# Changing a nanobody against a biotin carboxyl carrier protein

A lysine set between two methionines was the landmark of this site. The target was the bacterial biotin carboxyl carrier protein subunit of acetyl-CoA carboxylase, in which that lysine normally carries biotin.

Target sequence: MADTKICSDISGSIWKVLVNIGDKIEAEVPLVILESMKMEIPVVSSDPGVVVEIYVAVGDAVAEGDPILLIRE

Starting nanobody: QVQLQESGGGLVQAGGSLRLSCAASGRTDSIVVMGWFRQAPGKEREFVAAILVKYGTTNYADSVKGRFTISRDNAKNTVYLQMNSLKPEDTAVYYCAALVPGHGFGESDYWGQGTQVTVSS

Predicted starting complex, target first:
Amino acid sequence: MADTKICSDISGSIWKVLVNIGDKIEAEVPLVILESMKMEIPVVSSDPGVVVEIYVAVGDAVAEGDPILLIRE
Amino acid sequence: QVQLQESGGGLVQAGGSLRLSCAASGRTDSIVVMGWFRQAPGKEREFVAAILVKYGTTNYADSVKGRFTISRDNAKNTVYLQMNSLKPEDTAVYYCAALVPGHGFGESDYWGQGTQVTVSS
């Protein structure tokens, strides 16, 4: 099983966390909503899997490249 | 540099539909998100919808969910906002926006000049 770290492409703050540890997720569906420059931006996985770890909480600041989730295929 | 040009605004009766377009030009390969905002007179600009350029995944403000659809034509570097079941409270200037990563310096955002949408009863 391979673990994939989902990282932010941009800086911003965490607006919503839409998943829980243990959730099965599909590729390209919203997992977290990031707010940057007032835009509400979905964070997605390129591949399906199971959420193993969530590194962020609502209100957290993130920088470009920061880890958000860990997904296990 | 990214330039954005909106079109498709106008006057429409409540319950009607409009489709807005936003054409992106310039250095469009760095854009990670495109979206729509709106500003009604005397109010702050508010988020309407966003689309991820790479994946096509969308997100909407609660006030427009189920009525508005954002989409993108990759071949034309154009995003659309299909607005159905329009209400007078949707009256606003609509702005297209694009977001480019800042690479540790802060994100760059680009805005169009806006297109007026007026919904009459």

Numbering is sequential along each chain and follows no antibody scheme. Nothing was measured: the structures were predicted, and each effect reflects a computed score for the modelled interface.

At the start, the binder's framework residues F37 and F47 lay over the target's K38, M39 and E40. Its CDR2 loop covered target P42 and V44, while CDR3 reached target I10, S11, M37 and E64. Each step changed the best design so far, and only improvements were carried forward.

## Step 1: E107Y

Predicted affinity fell with E107Y in CDR3. The glutamate had hydrogen-bonded to the side chain and backbone of target S11. Tyrosine gave up those bonds and lay against target I10 and M37. Binder F105 picked up a backbone bond to S11, apparently too little compensation.

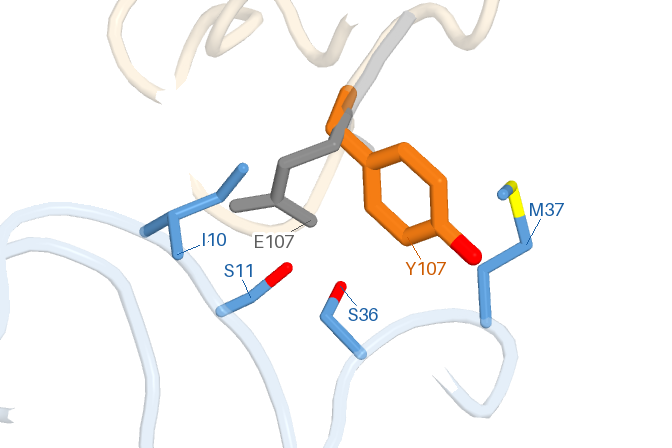
E107Y, with the old side chain gray, the new one orange, and target I10, S11, S36 and M37 blue. These views use one predicted model apiece and draw its polar contacts as dashes; the discussion ignores those that don't recur across predictions.

## Step 2: G104S

G104S in CDR3 was computed to be strongly unfavorable. The glycine had only grazed target E64, yet the serine variant could not be placed reliably. That faint contact does not explain so large a loss.

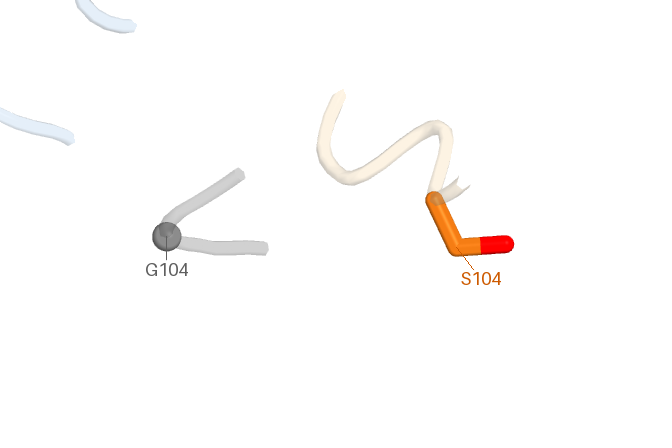
G104S, with the variant laid onto the earlier design's pose.

## Step 3: P101A and G104K

Together, P101A and G104K were inferior by the score. Binder P101 had rested against target I10, and neither new CDR3 residue engaged the target consistently. Losing that nonpolar contact may have mattered, but the two effects cannot be separated.

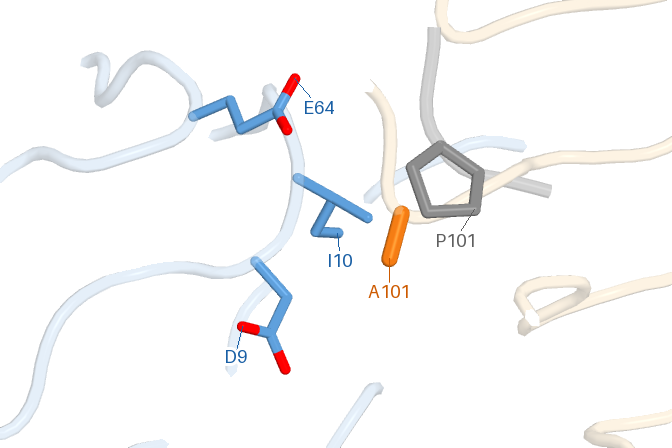
P101A with target D9, I10 and E64.

## Step 4: N59Y

With N59Y in CDR2, the nanobody was predicted to bind much more weakly. Asparagine had hydrogen-bonded to the backbone of target E40 and touched P42. No dependable arrangement emerged for tyrosine, whose ring may be too large to sit against this strand.

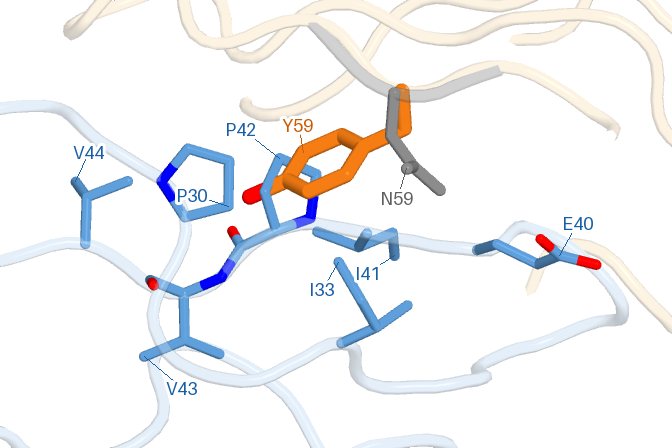
N59Y laid onto the earlier pose, near target P30, I33, E40 and P42.

## Step 5: L99Y

L99Y in CDR3 sent predicted affinity sharply down. Leucine had fitted against target I10 and M37, both hydrophobic, whereas tyrosine left the binding mode uncertain. A longer, rigid side chain with a polar tip probably suited that space poorly.

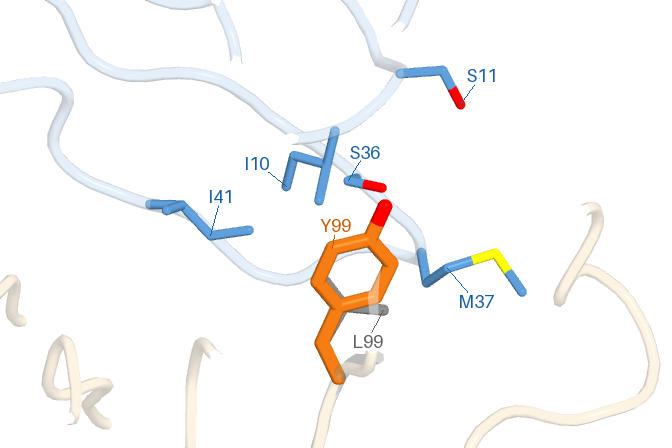
L99Y laid onto the earlier pose, near target I10, S36, M37 and I41.

## Step 6: E107K

The charge reversal E107K was computed to be unfavorable. It removed a negative charge near target E64, but lysine found no lasting partner, and the contacts with target I10 and S11 disappeared. Relieving repulsion was apparently not worth that loss.

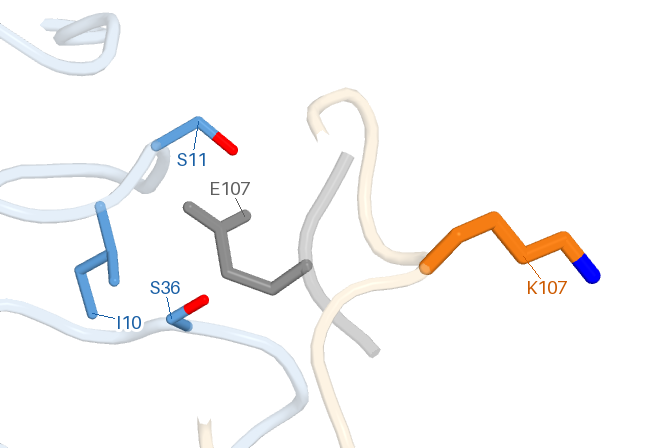
E107K with target I10, S11 and S36.

## Step 7: L52V

By the score, L52V in CDR2 was far inferior. Leucine had covered target P42 and V44, and with valine the complex was no longer well defined. Valine is shorter and branches nearer the backbone, so it may have failed to reach this patch.

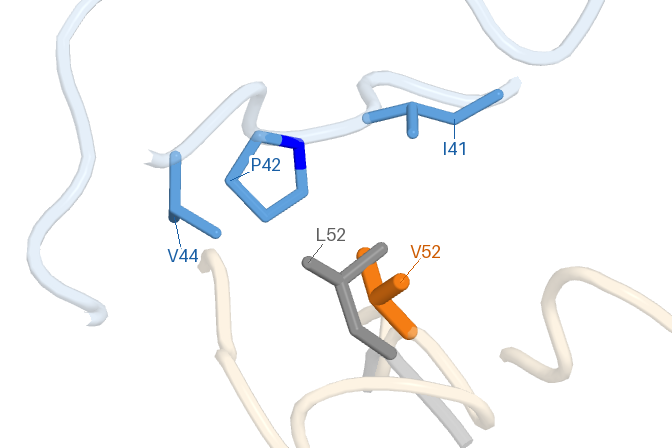
L52V with target I41, P42 and V44.

## Step 8: A50V

Predicted affinity rose with A50V in CDR2, making this the best design so far. Alanine had touched target M39, while valine reached I41, plausibly filling spare room beside the strand. Elsewhere, binder G104 gained a backbone hydrogen bond to target E64, and binder V33 lost touch with M39.

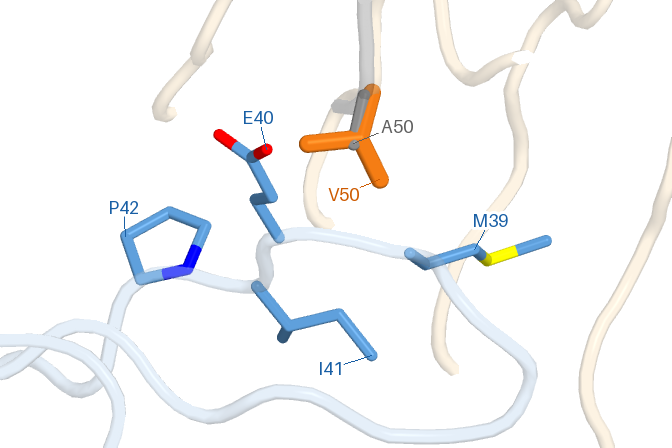
A50V with target M39, E40, I41 and P42.

## Step 9: T57I

Added to the A50V design, T57I in CDR2 was computed to be highly unfavorable. Isoleucine still met target E28, P42 and V44, but lost P30 and had no hydroxyl to bond with the E28 backbone. Binder L52 also came away from target V44, and binder Y55 from target S46, suggesting that threonine had helped seat the whole loop.

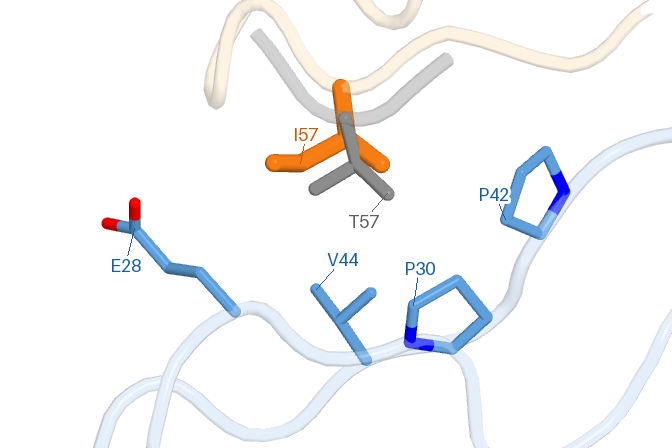
T57I with target E28, P30, P42 and V44.

## Step 10: E107N

The E107N variant was predicted to bind more tightly, and the change was kept alongside A50V. Asparagine retained contact with target I10 and the bond to the S11 backbone, while trading the S11 side-chain bond for one to S36. Unlike tyrosine or lysine, it removed the negative charge near target E64 while still hydrogen-bonding, which probably explains the difference. The gain came although binder H103 and G104 lost their bonds to E64.

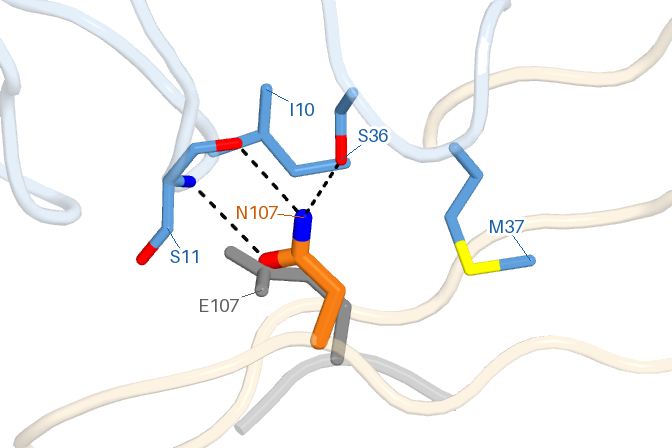
E107N with target I10, S11, S36 and M37.

## Step 11: A97Y

A97Y, at the base of CDR3, proved far inferior by the score. Tyrosine pressed against target M39, which alanine had scarcely reached, but binder F37 lost target K38 and binder L99 lost M39. The ring seems to have made its contact at its neighbors' expense.

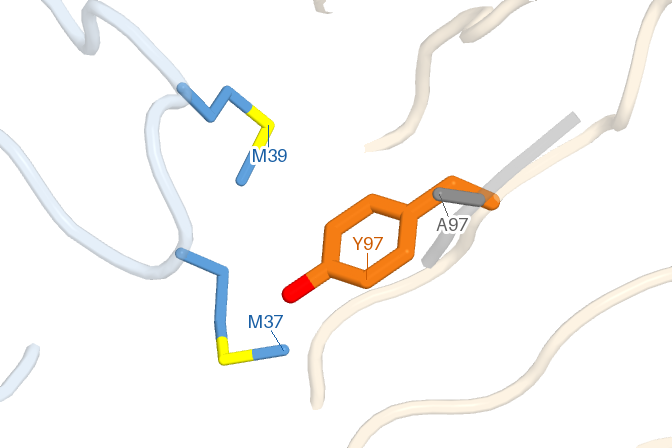
A97Y with target M37 and M39.

## Step 12: V32Y and V50S

The pairing of V32Y in CDR1 with V50S in CDR2 was computed to be favorable, and both joined E107N in the best design so far. Tyrosine kept valine's contact with target I10 and extended to D9, forming a hydrogen bond. Serine exchanged target I41 for M39 and bonded to the E40 backbone, while binder N59 moved its bond from that backbone to the E40 side chain. Both new hydroxyls found partners, so either change could have supplied the gain.

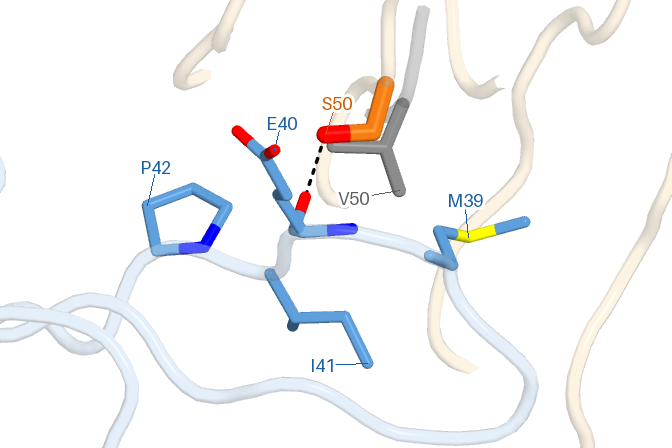
V50S with target M39, E40, I41 and P42.

## Step 13: L52D

Predicted affinity fell steeply with L52D. Where leucine had lain on target P42 and V44, aspartate gave no trustworthy complex. Burying a carboxylate against these nonpolar residues would probably strip away its water and offer nothing in return.

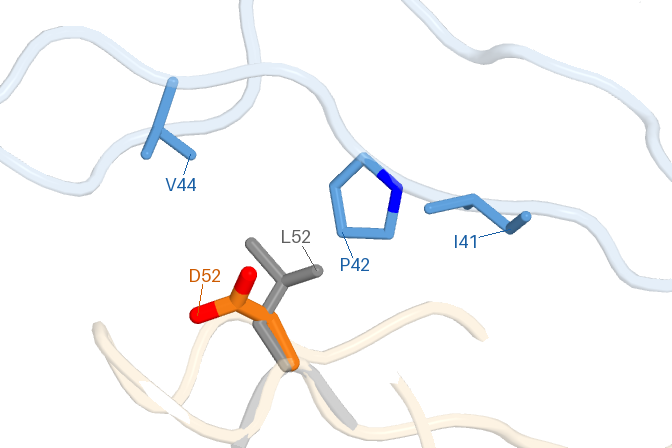
L52D laid onto the earlier pose, near target I41, P42 and V44.

## Step 14: Y55S

After Y55S in CDR2, the nanobody was predicted to bind far more weakly. The ring had spread across target E28, V44 and S46, and without it the binder's position was unresolved. Serine retains a hydroxyl but presumably lacked the reach and surface needed here.

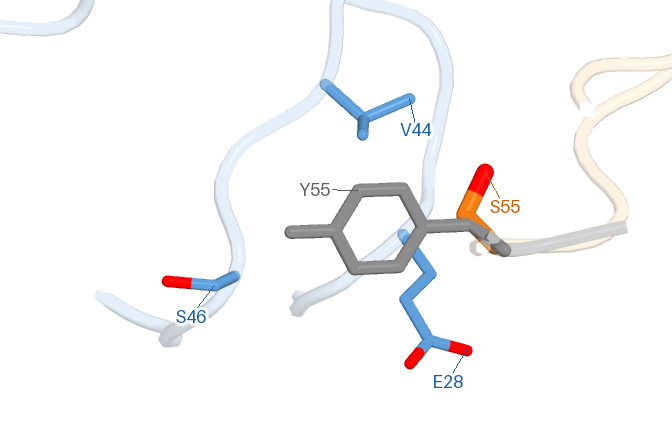
Y55S laid onto the earlier pose, near target E28, V44 and S46.

## Step 15: G102S

G102S in CDR3 left predicted affinity about level and was not kept. Glycine had only brushed target E64, and serine made no persistent contact, consistent with a position at the margin of the interface.

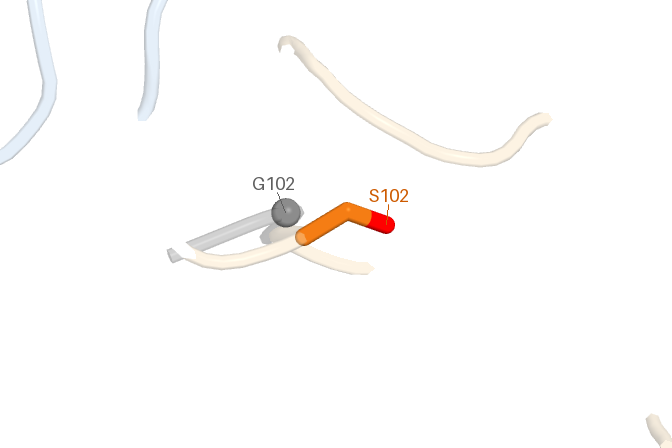
G102S in close-up, with no target residue near enough to draw.

## Step 16: M34P and A97V

Combining M34P in CDR1 with A97V in CDR3 was computed to be very unfavorable. Both original residues had been at the fringe of target M39, and neither replacement held a contact. The binder shifted, its S50 losing target M39 and its L99 losing target S36 and M37. Either change might have disturbed the structure supporting the loops, proline through its constrained backbone or valine through its bulk.

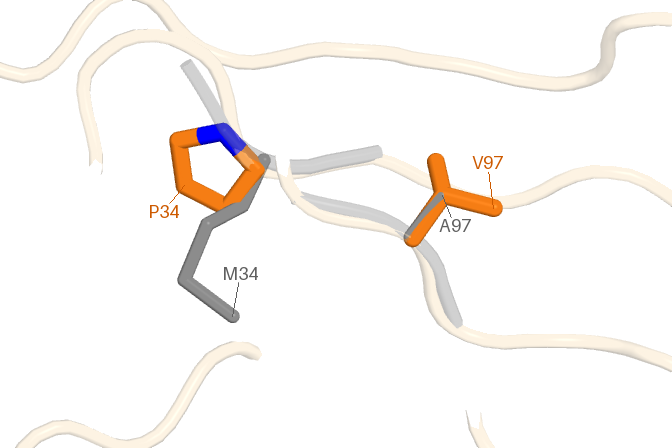
A97V and M34P, with the old binder laid onto the new pose.

## Step 17: L52Y

L52Y was markedly inferior by the score. The leucine contacts with target P42 and V44 gave way to an uncertain placement. With smaller, charged and now aromatic replacements all faring badly, this patch appeared to select for both shape and hydrophobicity.

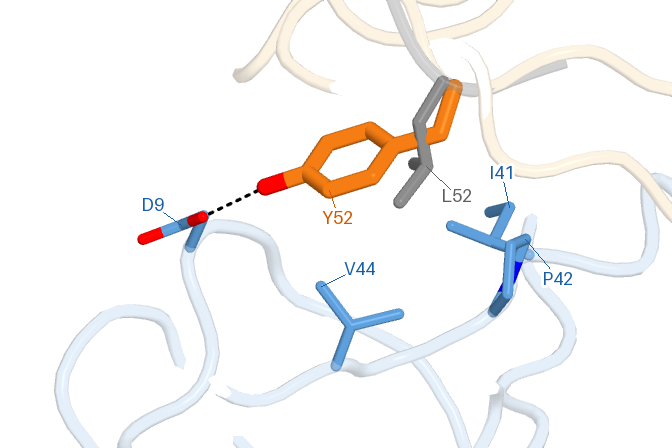
L52Y with target D9, I41, P42 and V44.

## Step 18: N59I and D109L

Predicted affinity rose when N59I in CDR2 came with D109L in CDR3, and both were carried forward. Isoleucine surrendered the hydrogen bond to target E40 but nestled among P30, I33, E40 and P42, a largely nonpolar surface that may suit it better than the bulkier tyrosine tried earlier. Leucine met target M37, as aspartate had, and is chemically a more natural partner for methionine. Neither change was tested alone.

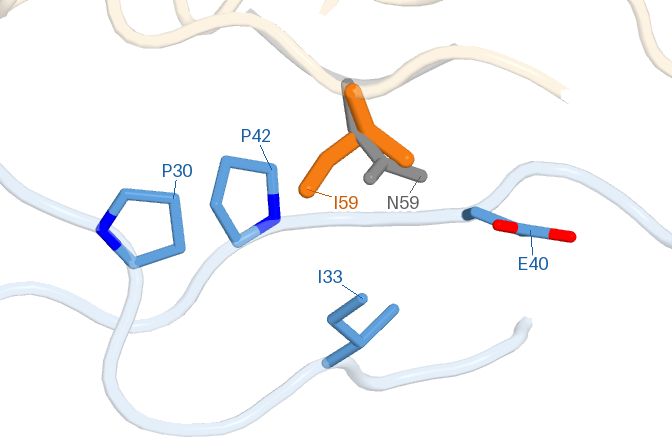
N59I with target P30, I33, E40 and P42.

## Step 19: G104N

G104N was computed to be roughly neutral, so glycine stayed. Asparagine formed no regular contact where glycine had skimmed target E64. Binder L99 lost target S36, and binder H103 its backbone bond to E64. The contacts do not explain why asparagine was tolerated here when serine was so costly in the starting design.

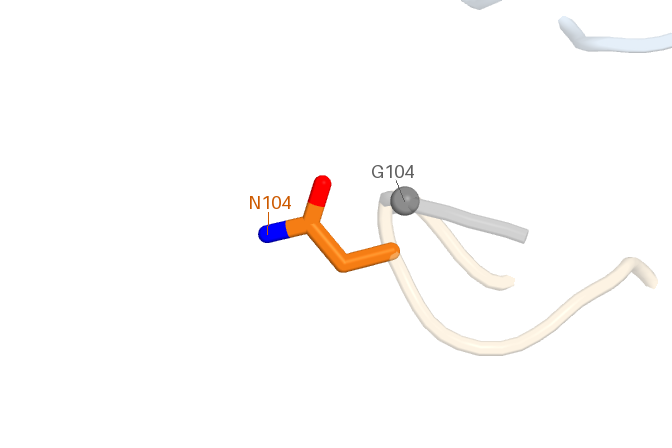
G104N in close-up, with no target residue near enough to draw.

## The final design

The best design overall came from step 18 and carried V32Y, A50S, N59I, E107N and D109L. It was far superior to the start by the score, and its interface was predicted with confidence.

Final nanobody: QVQLQESGGGLVQAGGSLRLSCAASGRTDSIYVMGWFRQAPGKEREFVASILVKYGTTIYADSVKGRFTISRDNAKNTVYLQMNSLKPEDTAVYYCAALVPGHGFGNSLYWGQGTQVTVSS

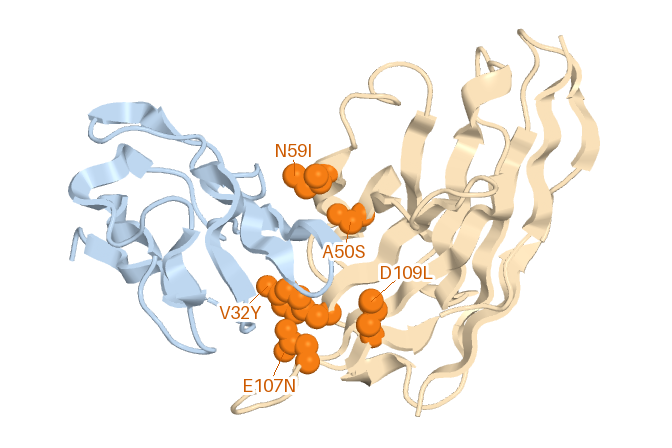
The final complex, with the target pale blue, the binder pale orange and the side chains that differ from the start as orange spheres.

## What this target wants from a binder

The predictions favored a closely fitted CDR2 over target P30, P42 and V44. On the binder, that meant leucine at 52, a broad ring at 55, and threonine at 57 bonded to the backbone of target E28. Isoleucine at 59 and serine at 50, each introduced with another change, added nonpolar coverage and a bond to the backbone of target E40, respectively. Valine also served at 50.

Around the target's lysine and methionines, the favored design placed hydrophobic side chains: F37 and F47, which were never varied, along with L99 and L109. Beside target I10 and S11, the predictions preferred a compact, neutral hydrogen-bonding residue at binder position 107. Binder Y32, also part of a paired change, reached target D9.

The predictions argued against tyrosine at binder positions 52, 59, 97, 99 and 107, against shortening or charging L52, and against combining M34P with A97V. They also disfavored giving up the ring at 55 or the hydrogen bonds at 57 and 107.